Mutational analysis of a minibinder against an SRPBCC domain protein

The target was a ligand-binding SRPBCC domain-containing protein, or possibly one domain of it, and the starting binder was a 65-residue minibinder with three helices.

Target sequence: MKVYKIETVQHVNATVEECWDFFSSPKNLQTITLDNMSFEIQDFDNKRMYPGQIISYTLKPLLGIKINWMTIITVSKENQYFVDEQRFGPYALWHHKHFFEPTATGTKMIDVVHYALPLGYLGRIMNSLIVKNKLKTIFDYRYNKIEELFNSKA

Starting binder sequence: LLIKALPFFADLAYKIANGNDGRRFIRSFFGDDDDDDDDDFGDYSLEDVIRMIQVLATLAPADNQ

Predicted structure:
Amino acid sequence: MKVYKIETVQHVNATVEECWDFFSSPKNLQTITLDNMSFEIQDFDNKRMYPGQIISYTLKPLLGIKINWMTIITVSKENQYFVDEQRFGPYALWHHKHFFEPTATGTKMIDVVHYALPLGYLGRIMNSLIVKNKLKTIFDYRYNKIEELFNSKA
Amino acid sequence: LLIKALPFFADLAYKIANGNDGRRFIRSFFGDDDDDDDDDFGDYSLEDVIRMIQVLATLAPADNQ
Repeated sequence: MKVYKIETVQHVNATVEECWDFFSSPKNLQTITLDNMSFEIQDFDNKRMYPGQIISYTLKPLLGIKINWMTIITVSKENQYFVDEQRFGPYALWHHKHFFEPTATGTKMIDVVHYALPLGYLGRIMNSLIVKNKLKTIFDYRYNKIEELFNSKA
Repeated sequence: LLIKALPFFADLAYKIANGNDGRRFIRSFFGDDDDDDDDDFGDYSLEDVIRMIQVLATLAPADNQ
């Protein structure tokens, strides 16, 4: 199984506590997702993030097609880092580390995604042709929305 | 290129689900290897093809933006 990595670094003008409160809530993640993706939380206990927490979603990226995704929070250390993983979903692996580091003017956020595709060698071809570049577009959109939310104010 | 990849995997899934075309597609994919067992052919399950379709579907919004 070939595992790929995406890493992003972004500074925001907010405290680590403010970043944690925003990014640890599944409801807030919708605001940084592409507008044309229908995204609906199906199962969430509305509790503060903890290791072992399950969040289930339905995504409708194409007309009439529903995709189920179940996330498990595997690690959580408040105001410092958390890890969410696909427990059930389309990827062979989806593992997302979120780090929050205080700076003199705000927070340095580091996101590290490890992913793998189904279908072995054919999946590797699809990563090279399509998946890698499209994931970059999605994360660039996320980056720009976070800039608007946290860094565009005086 | 994404617009072409979805029909390819949909057709592959259709062929696997129908057996006749699935076996023919799998055999064609691995070429002229005369030692291949048709019943043991391919690592591609219908479930994994559907998962690949789902991966690509989640990426389609990036094309529309």

The site on the target was largely hydrophobic. It comprised loops around M37, L62, P90 and L119, the strand residue I67, and a helical stretch running from Y121 to I138. The starting binder met it mainly through helix 3 and the tail that followed, with additional contacts from helix 1 and the loop residue Y44. All structures and outcomes were computed, and none was tested by experiment.

In each round, a script introduced mutations into the best binder so far, termed the incumbent, and the variant was compared with it. Mutations always refer to the binder, and target residues are identified as such.

Round 1. S45T with A57L was annotated as affinity-neutral in the prediction. Loop position 45 made no stable contact with either side chain. In helix 3, A57 had rested against target L62, whereas the longer leucine reached target I65 and I67. One hydrophobic contact appeared to have been traded for others of similar value, and the starting design remained the incumbent.

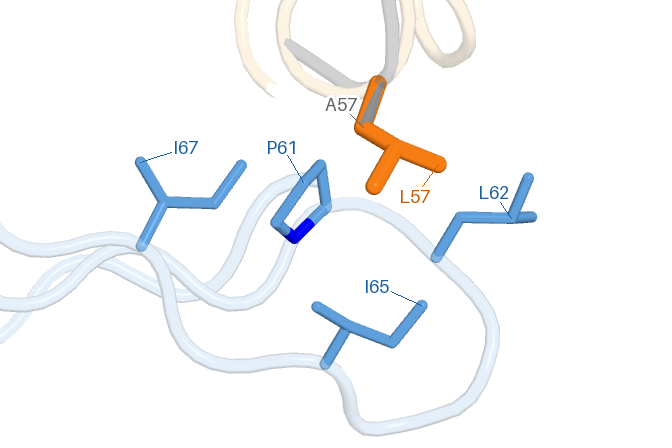
A57L with target P61, L62, I65 and I67, showing the old side chain in gray, the new one in orange and the target's residues in blue. Each close-up shows one of several predicted models, with close polar atoms joined by dashes; the description keeps to bonds found in a majority of the models.

Round 2. Incorporating L6W and F9Y was predicted to reduce affinity. In helix 1, L6 had only grazed target L62, while F9 had lain against target L119, L122 and M126. The variant could not be placed on the target with confidence, so its contacts were unknown. The tyrosine hydroxyl may have been unwelcome in that nonpolar patch, or the tryptophan too bulky. Neither mutation was kept.

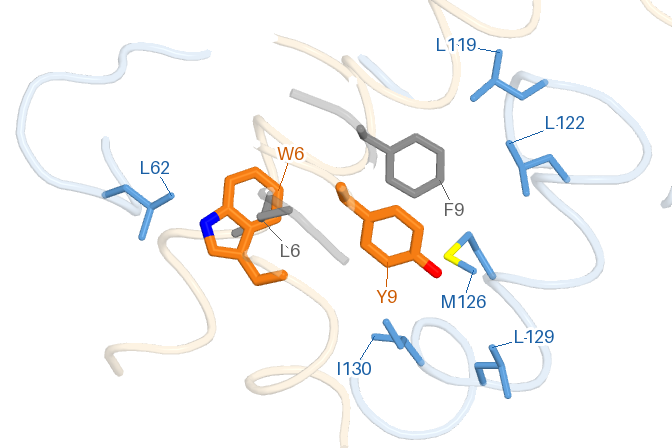
F9Y and L6W, with the variant laid onto the earlier design's pose, near target L62, L119, L122, M126, L129 and I130.

Round 3. Under V55T and T58E, the modelled interface became much weaker. In helix 3, V55 had nestled against target P90, Y91 and L117, and T58 had lightly touched target M37, P61, I67, Y91 and I138. No reliable binding mode emerged for the variant, which was discarded. Threonine resembles valine in shape but carries a hydroxyl, and glutamate adds a charge, so either could have been costly to bury in these hydrophobic surroundings.

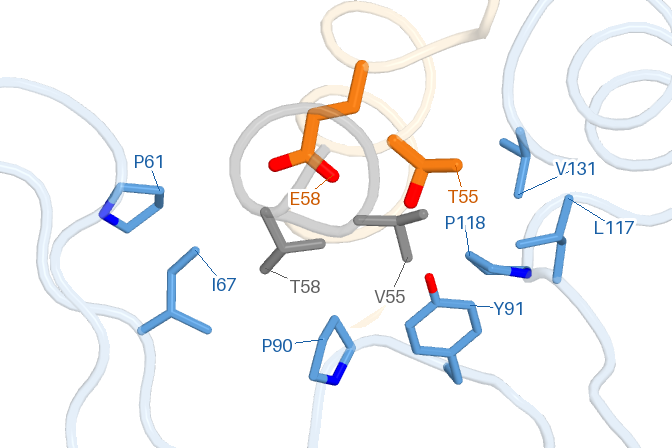
V55T and T58E, with the variant laid onto the earlier design's pose, near target P61, I67, P90, Y91, L117, P118 and V131.

Round 4. After D48F, R51I, P61Q and Q65N, predicted binding moved sharply downward. In helix 3, D48 had contacted target P118 and L119, and R51 had formed hydrogen bonds to the backbone of target G89, P90 and Y91. In the tail, binder P61 had lain against target L34, N36, M37 and P61, and Q65 against target L34. The variant had no dependable pose and was dropped. Isoleucine cannot replace arginine's side-chain hydrogen bonds, which offered a plausible cause, although the other mutations could have contributed.

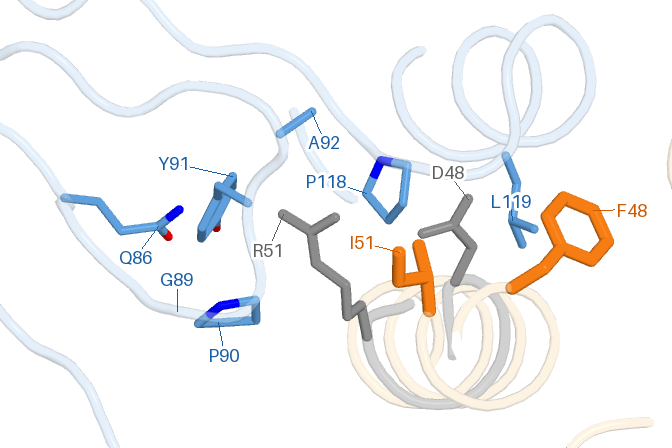
R51I and D48F, with the variant laid onto the earlier design's pose, near target Q86, G89, P90, Y91, A92, P118 and L119.

Round 5. The computed annotation for L1Q, Y44F, N64K and Q65N was affinity-neutral. F44 covered target L119 and L122 as the tyrosine had, suggesting that the ring sufficed in this design. Position 1 kept a faint contact with target I130 but lost that with target L129, and positions 64 and 65 let go of target N36 and L34. Binder L56 gained contact with target M126. The chain ends seemed to contribute little, and the incumbent was unchanged.

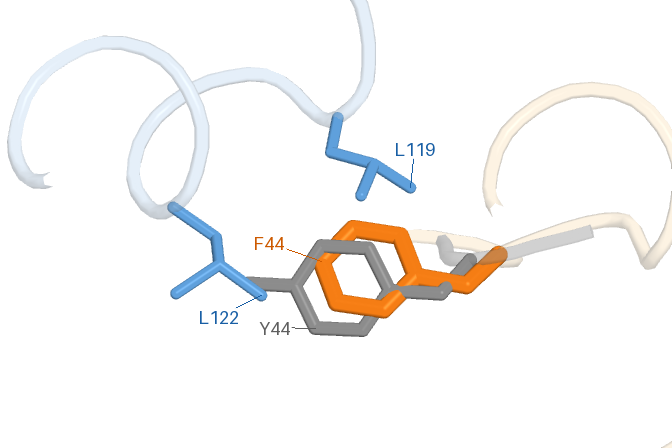
Y44F beside target L119 and L122.

Round 6. Incorporating I26V and D33P was predicted to boost affinity. Neither original residue had held a stable contact. Afterwards, V26 in helix 2 met target Y121 and L122, and P33 in the following loop lay against target Y121. The backbone of binder F30 and G31 also formed hydrogen bonds to that tyrosine, and F8 reached target L122. A smaller helix residue and a rigid, uncharged loop residue may together have let this region settle around target Y121. The variant became the incumbent.

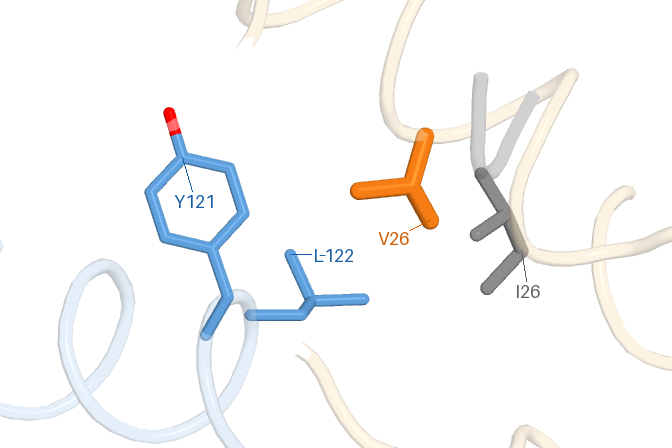
I26V, with the old binder laid onto the new pose, beside target Y121 and L122.

Round 7. Under D32E, V55I, T58I and P61A, the predicted interface became neither stronger nor weaker. I55 retained the valine's partners and added target P118, while I58 firmed up light contacts with target M37, P61 and I67. A61 preserved the backbone hydrogen bond to target N36 but lost target L34, and position 32 still only brushed target Y121. Elsewhere, binder V26 and F41 lost interactions with target Y121, as did D40 with target R124. Gains and losses may have cancelled, and the mutations were not retained.

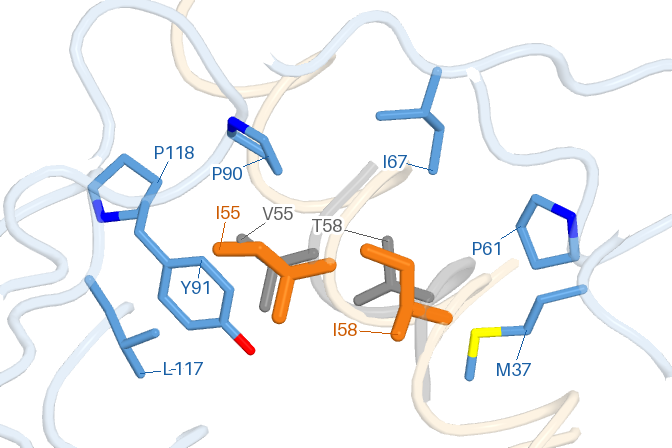
V55I and T58I among target M37, P61, I67, P90, Y91, L117 and P118.

Round 8. Following D37I and L59A, modelled binding moved downward. Loop position 37 had no lasting contact before or after. Binder L59, in helix 3, had spanned target V131, K134 and L135, whereas alanine reached only K134. Although V55 picked up target V131, backbone hydrogen bonds from binder F30, D40 and F41 to target Y121 or R124 disappeared. The shortened side chain probably left a hydrophobic recess underfilled, though D37I could have disturbed the loop. The incumbent stood.

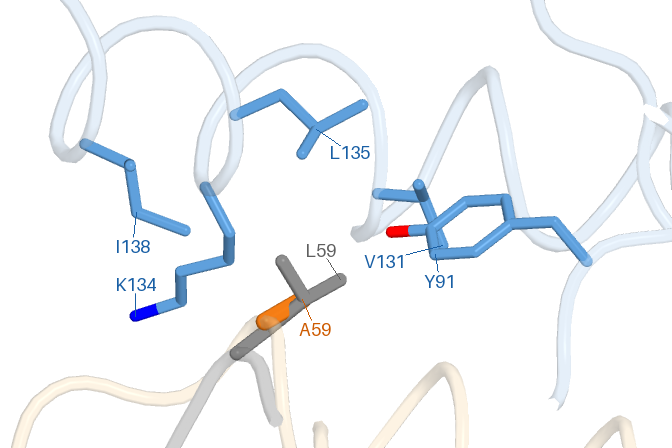
L59A facing target Y91, V131, K134, L135 and I138.

Round 9. The pair D32P and F41W was annotated as affinity-enhancing by prediction. D32 had scarcely reached target Y121, but P32 formed a backbone hydrogen bond to it. W41 kept the phenylalanine's packing and backbone-to-backbone hydrogen bond with the same residue. Proline may have held the loop in a suitable shape, and the larger ring may have covered the tyrosine better, but these effects were not separated. Both mutations were carried forward.

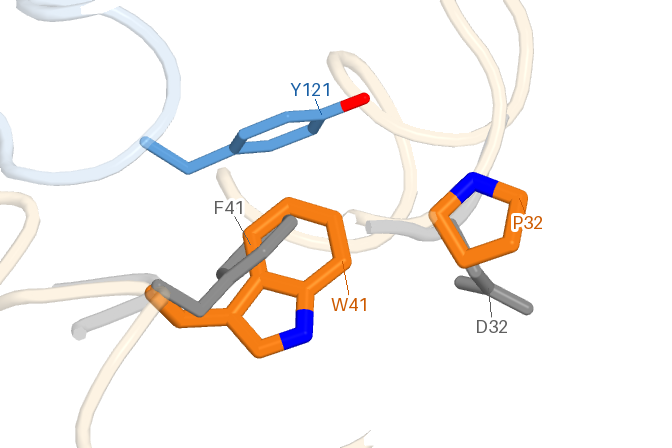
F41W and D32P around target Y121.

Round 10. Incorporating P33H and Q54I was predicted to reduce affinity substantially. In helix 3, I54 contacted target I67 and P90 just as the glutamine had. H33, however, lost the proline's contact with target Y121, and binder V26, G31 and P32 lost their interactions with it too. New contacts from binder L1, F9 and T58 did not compensate. The pattern implicated the loss of proline, without excluding a cost from Q54I, and the variant was rejected.

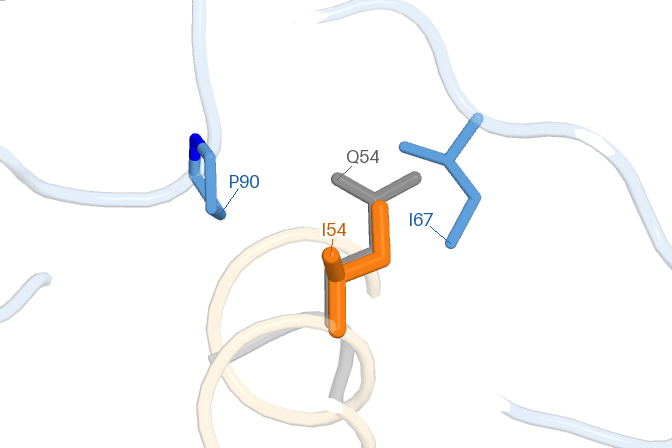
Q54I beside target I67 and P90.

Round 11. Under F8E and R51K, the computed interface became far weaker. F8 in helix 1 had leaned on target L122, and R51 had bonded to the backbone of target G89, P90 and Y91. The variant's position on the target was uncertain. Lysine keeps the positive charge but lacks the broad guanidinium group that can serve several carbonyls at once, while glutamate is a poor partner for leucine. Either could have explained the decline, and neither was adopted.

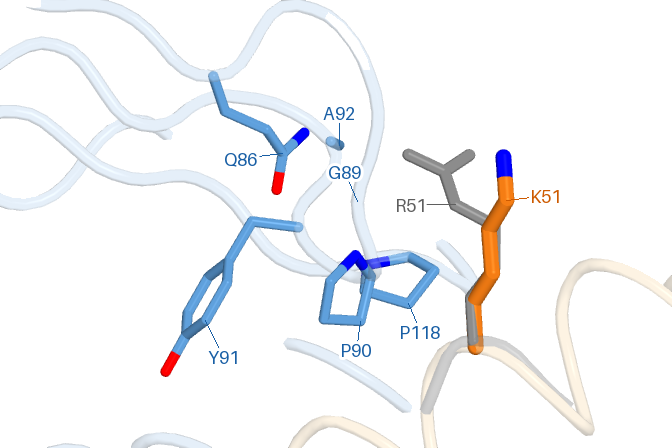
R51K near target Q86, G89, P90, Y91, A92 and P118.

Round 12. With D40S alone, predicted binding moved upward. Both residues made the same backbone hydrogen bonds to target Y121 and R124, so the contacts did not explain the gain. Removing a charge from this aspartate-rich loop may have eased repulsion within the binder. S40 entered the incumbent.

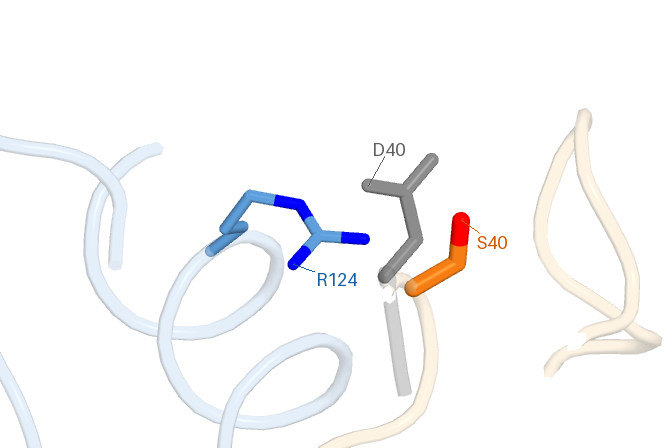
D40S next to target R124.

Round 13. For L12F with L59F, the predicted annotation was strongly affinity-reducing. F12 in helix 1 turned a marginal contact with target L122 into a full one, and F59 added target I138 to the leucine's partners, V131, K134 and L135. Binder L1 also reached target L129. However, V26 separated from target Y121 and L122, and F30 lost its hydrogen bond to target Y121. The added bulk near target L122 may have displaced helix 2, although this was not tested separately. The incumbent was retained.

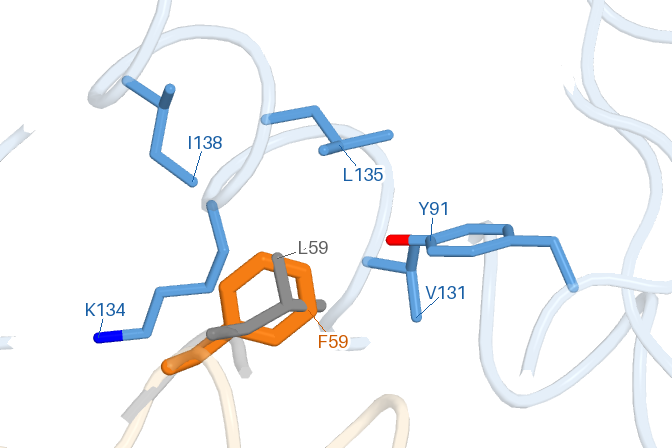
L59F, made together with L12F, facing target Y91, V131, K134, L135 and I138.

Round 14. Incorporating F9M and L59F was predicted to lower affinity greatly. In the incumbent, F9 contacted target L122 and M126, and L59 contacted target V131, K134 and L135. Both replacements were hydrophobic, yet no trustworthy complex was obtained, leaving no new contacts from which to infer a cause. The variant was set aside.

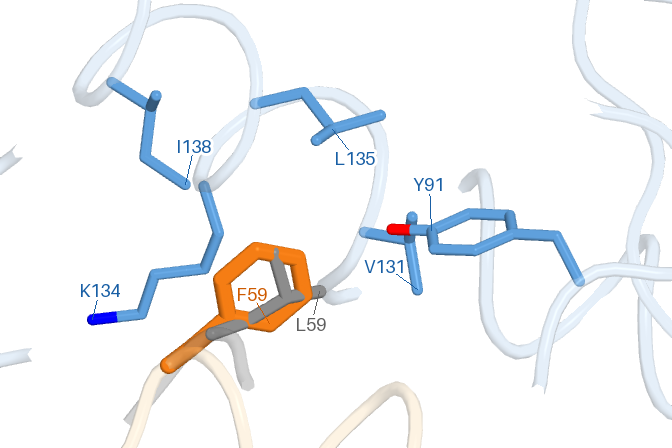
L59F, made together with F9M, near target Y91, V131, K134, L135 and I138.

Round 15. Under F9M, Y14E, D39A and L59F, the modelled interface became stronger. M9 kept target L122 but lost target M126, and F59 again extended to target I138. Binder S40 gained a hydrogen bond to target R124, while A62 lost target T137 and I138. The variant differed from that of round 14 only by Y14E in helix 1 and D39A in the loop, neither of which made stable target contact. One or both therefore accounted for the reversal, perhaps by altering the binder's own conformation, and F59 was evidently acceptable in this context. All four mutations were carried forward.

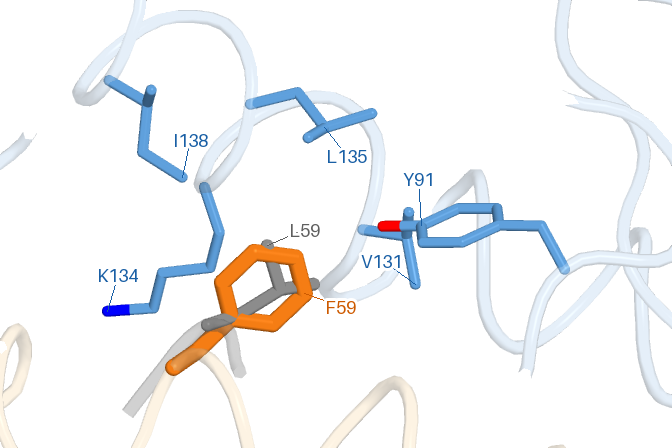
L59F, made together with F9M, Y14E and D39A, facing target Y91, V131, K134, L135 and I138.

Round 16. After G22P and A62M, computed binding moved upward. Binder A62 had only skimmed target L34 and N36, whereas M62 lay along target K134, T137 and I138, beside the patch occupied by F59. Position 22 in helix 2 stayed out of contact. M9 reached target M126, and S40 lost its recently gained bond to target R124. The long, flexible methionine plausibly extended the hydrophobic interface, though stiffening by proline could also have helped. This variant replaced the incumbent.

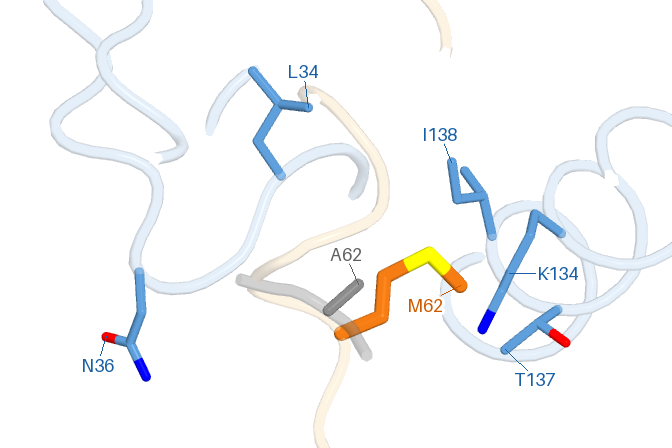
A62M with target L34, N36, K134, T137 and I138.

Round 17. T58L received a predicted annotation of affinity-neutral. The threonine had lightly touched target M37, P61 and I67, while leucine sat against target M37, L59 and I67, and binder S40 regained its bond to target R124. As in round 7, fuller hydrophobic contact here brought no net benefit, suggesting a tolerant position. T58 was kept.

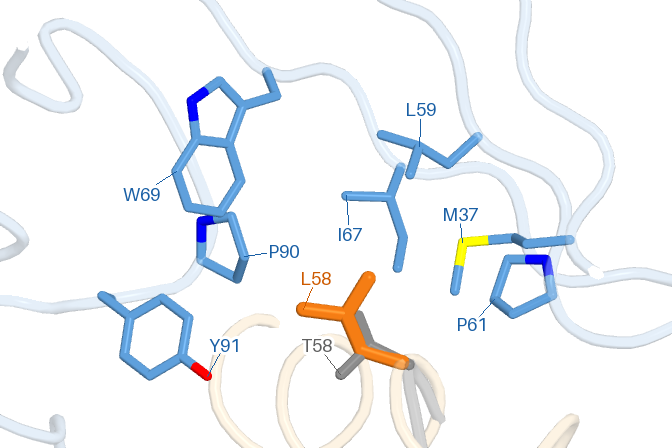
T58L among target M37, L59, P61, I67, W69, P90 and Y91.

Round 18. Incorporating V49F was predicted to reduce affinity severely. V49 in helix 3 had contacted target L119, and the variant yielded no credible pose. Because this was a single mutation, the loss could be assigned to the phenylalanine, which was probably too large for the space against the target or within the binder. V49 was kept.

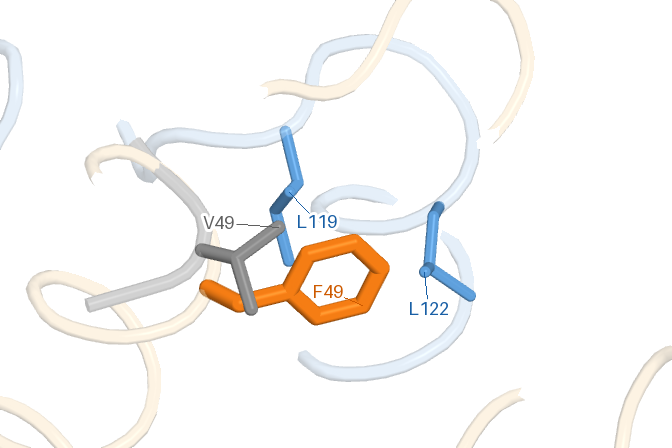
V49F near target L119 and L122.

The best design overall came from round 16 and carried F9M, Y14E, G22P, I26V, D32P, D33P, D39A, D40S, F41W, L59F and A62M. Its predicted binding was far better than that of the starting design, and its interface was modelled with confidence.

Final binder sequence: LLIKALPFMADLAEKIANGNDPRRFVRSFFGPPDDDDDASWGDYSLEDVIRMIQVLATFAPMDNQ

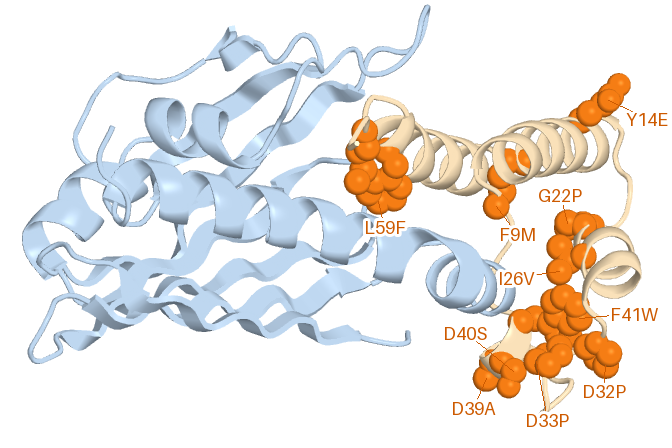
The whole final complex, with the target in pale blue, the binder in pale orange and the side chains that differ from the start as orange spheres.

Overall, the predictions favored a largely hydrophobic helix 3 with a polar anchor. Binder R51 bonded to the backbone of target G89, P90 and Y91, while compact V49, M52 and a branched nonpolar residue at 55 covered the region around target L117 to L119. A large hydrophobic residue at 59, leucine or in the right context phenylalanine, filled the patch at target V131, K134 and L135, and M62 extended coverage over target T137 and I138. Binder F8, M9 and Y44 supplied nonpolar surface around target L122.

The predictions also favored enclosing target Y121, using V26, prolines at 32 and 33, an aromatic ring at 41 and backbone hydrogen bonds from a less acidic loop. Positions 57 and 58 accepted larger aliphatic residues without evident gain. The clearest change to avoid was phenylalanine at 49. On evidence from combined mutations only, the predictions also disfavored replacing R51 or P33, shrinking position 59, adding bulk at 6 or 12, and placing new hydroxyls or charges at 8, 9, 55 or 58.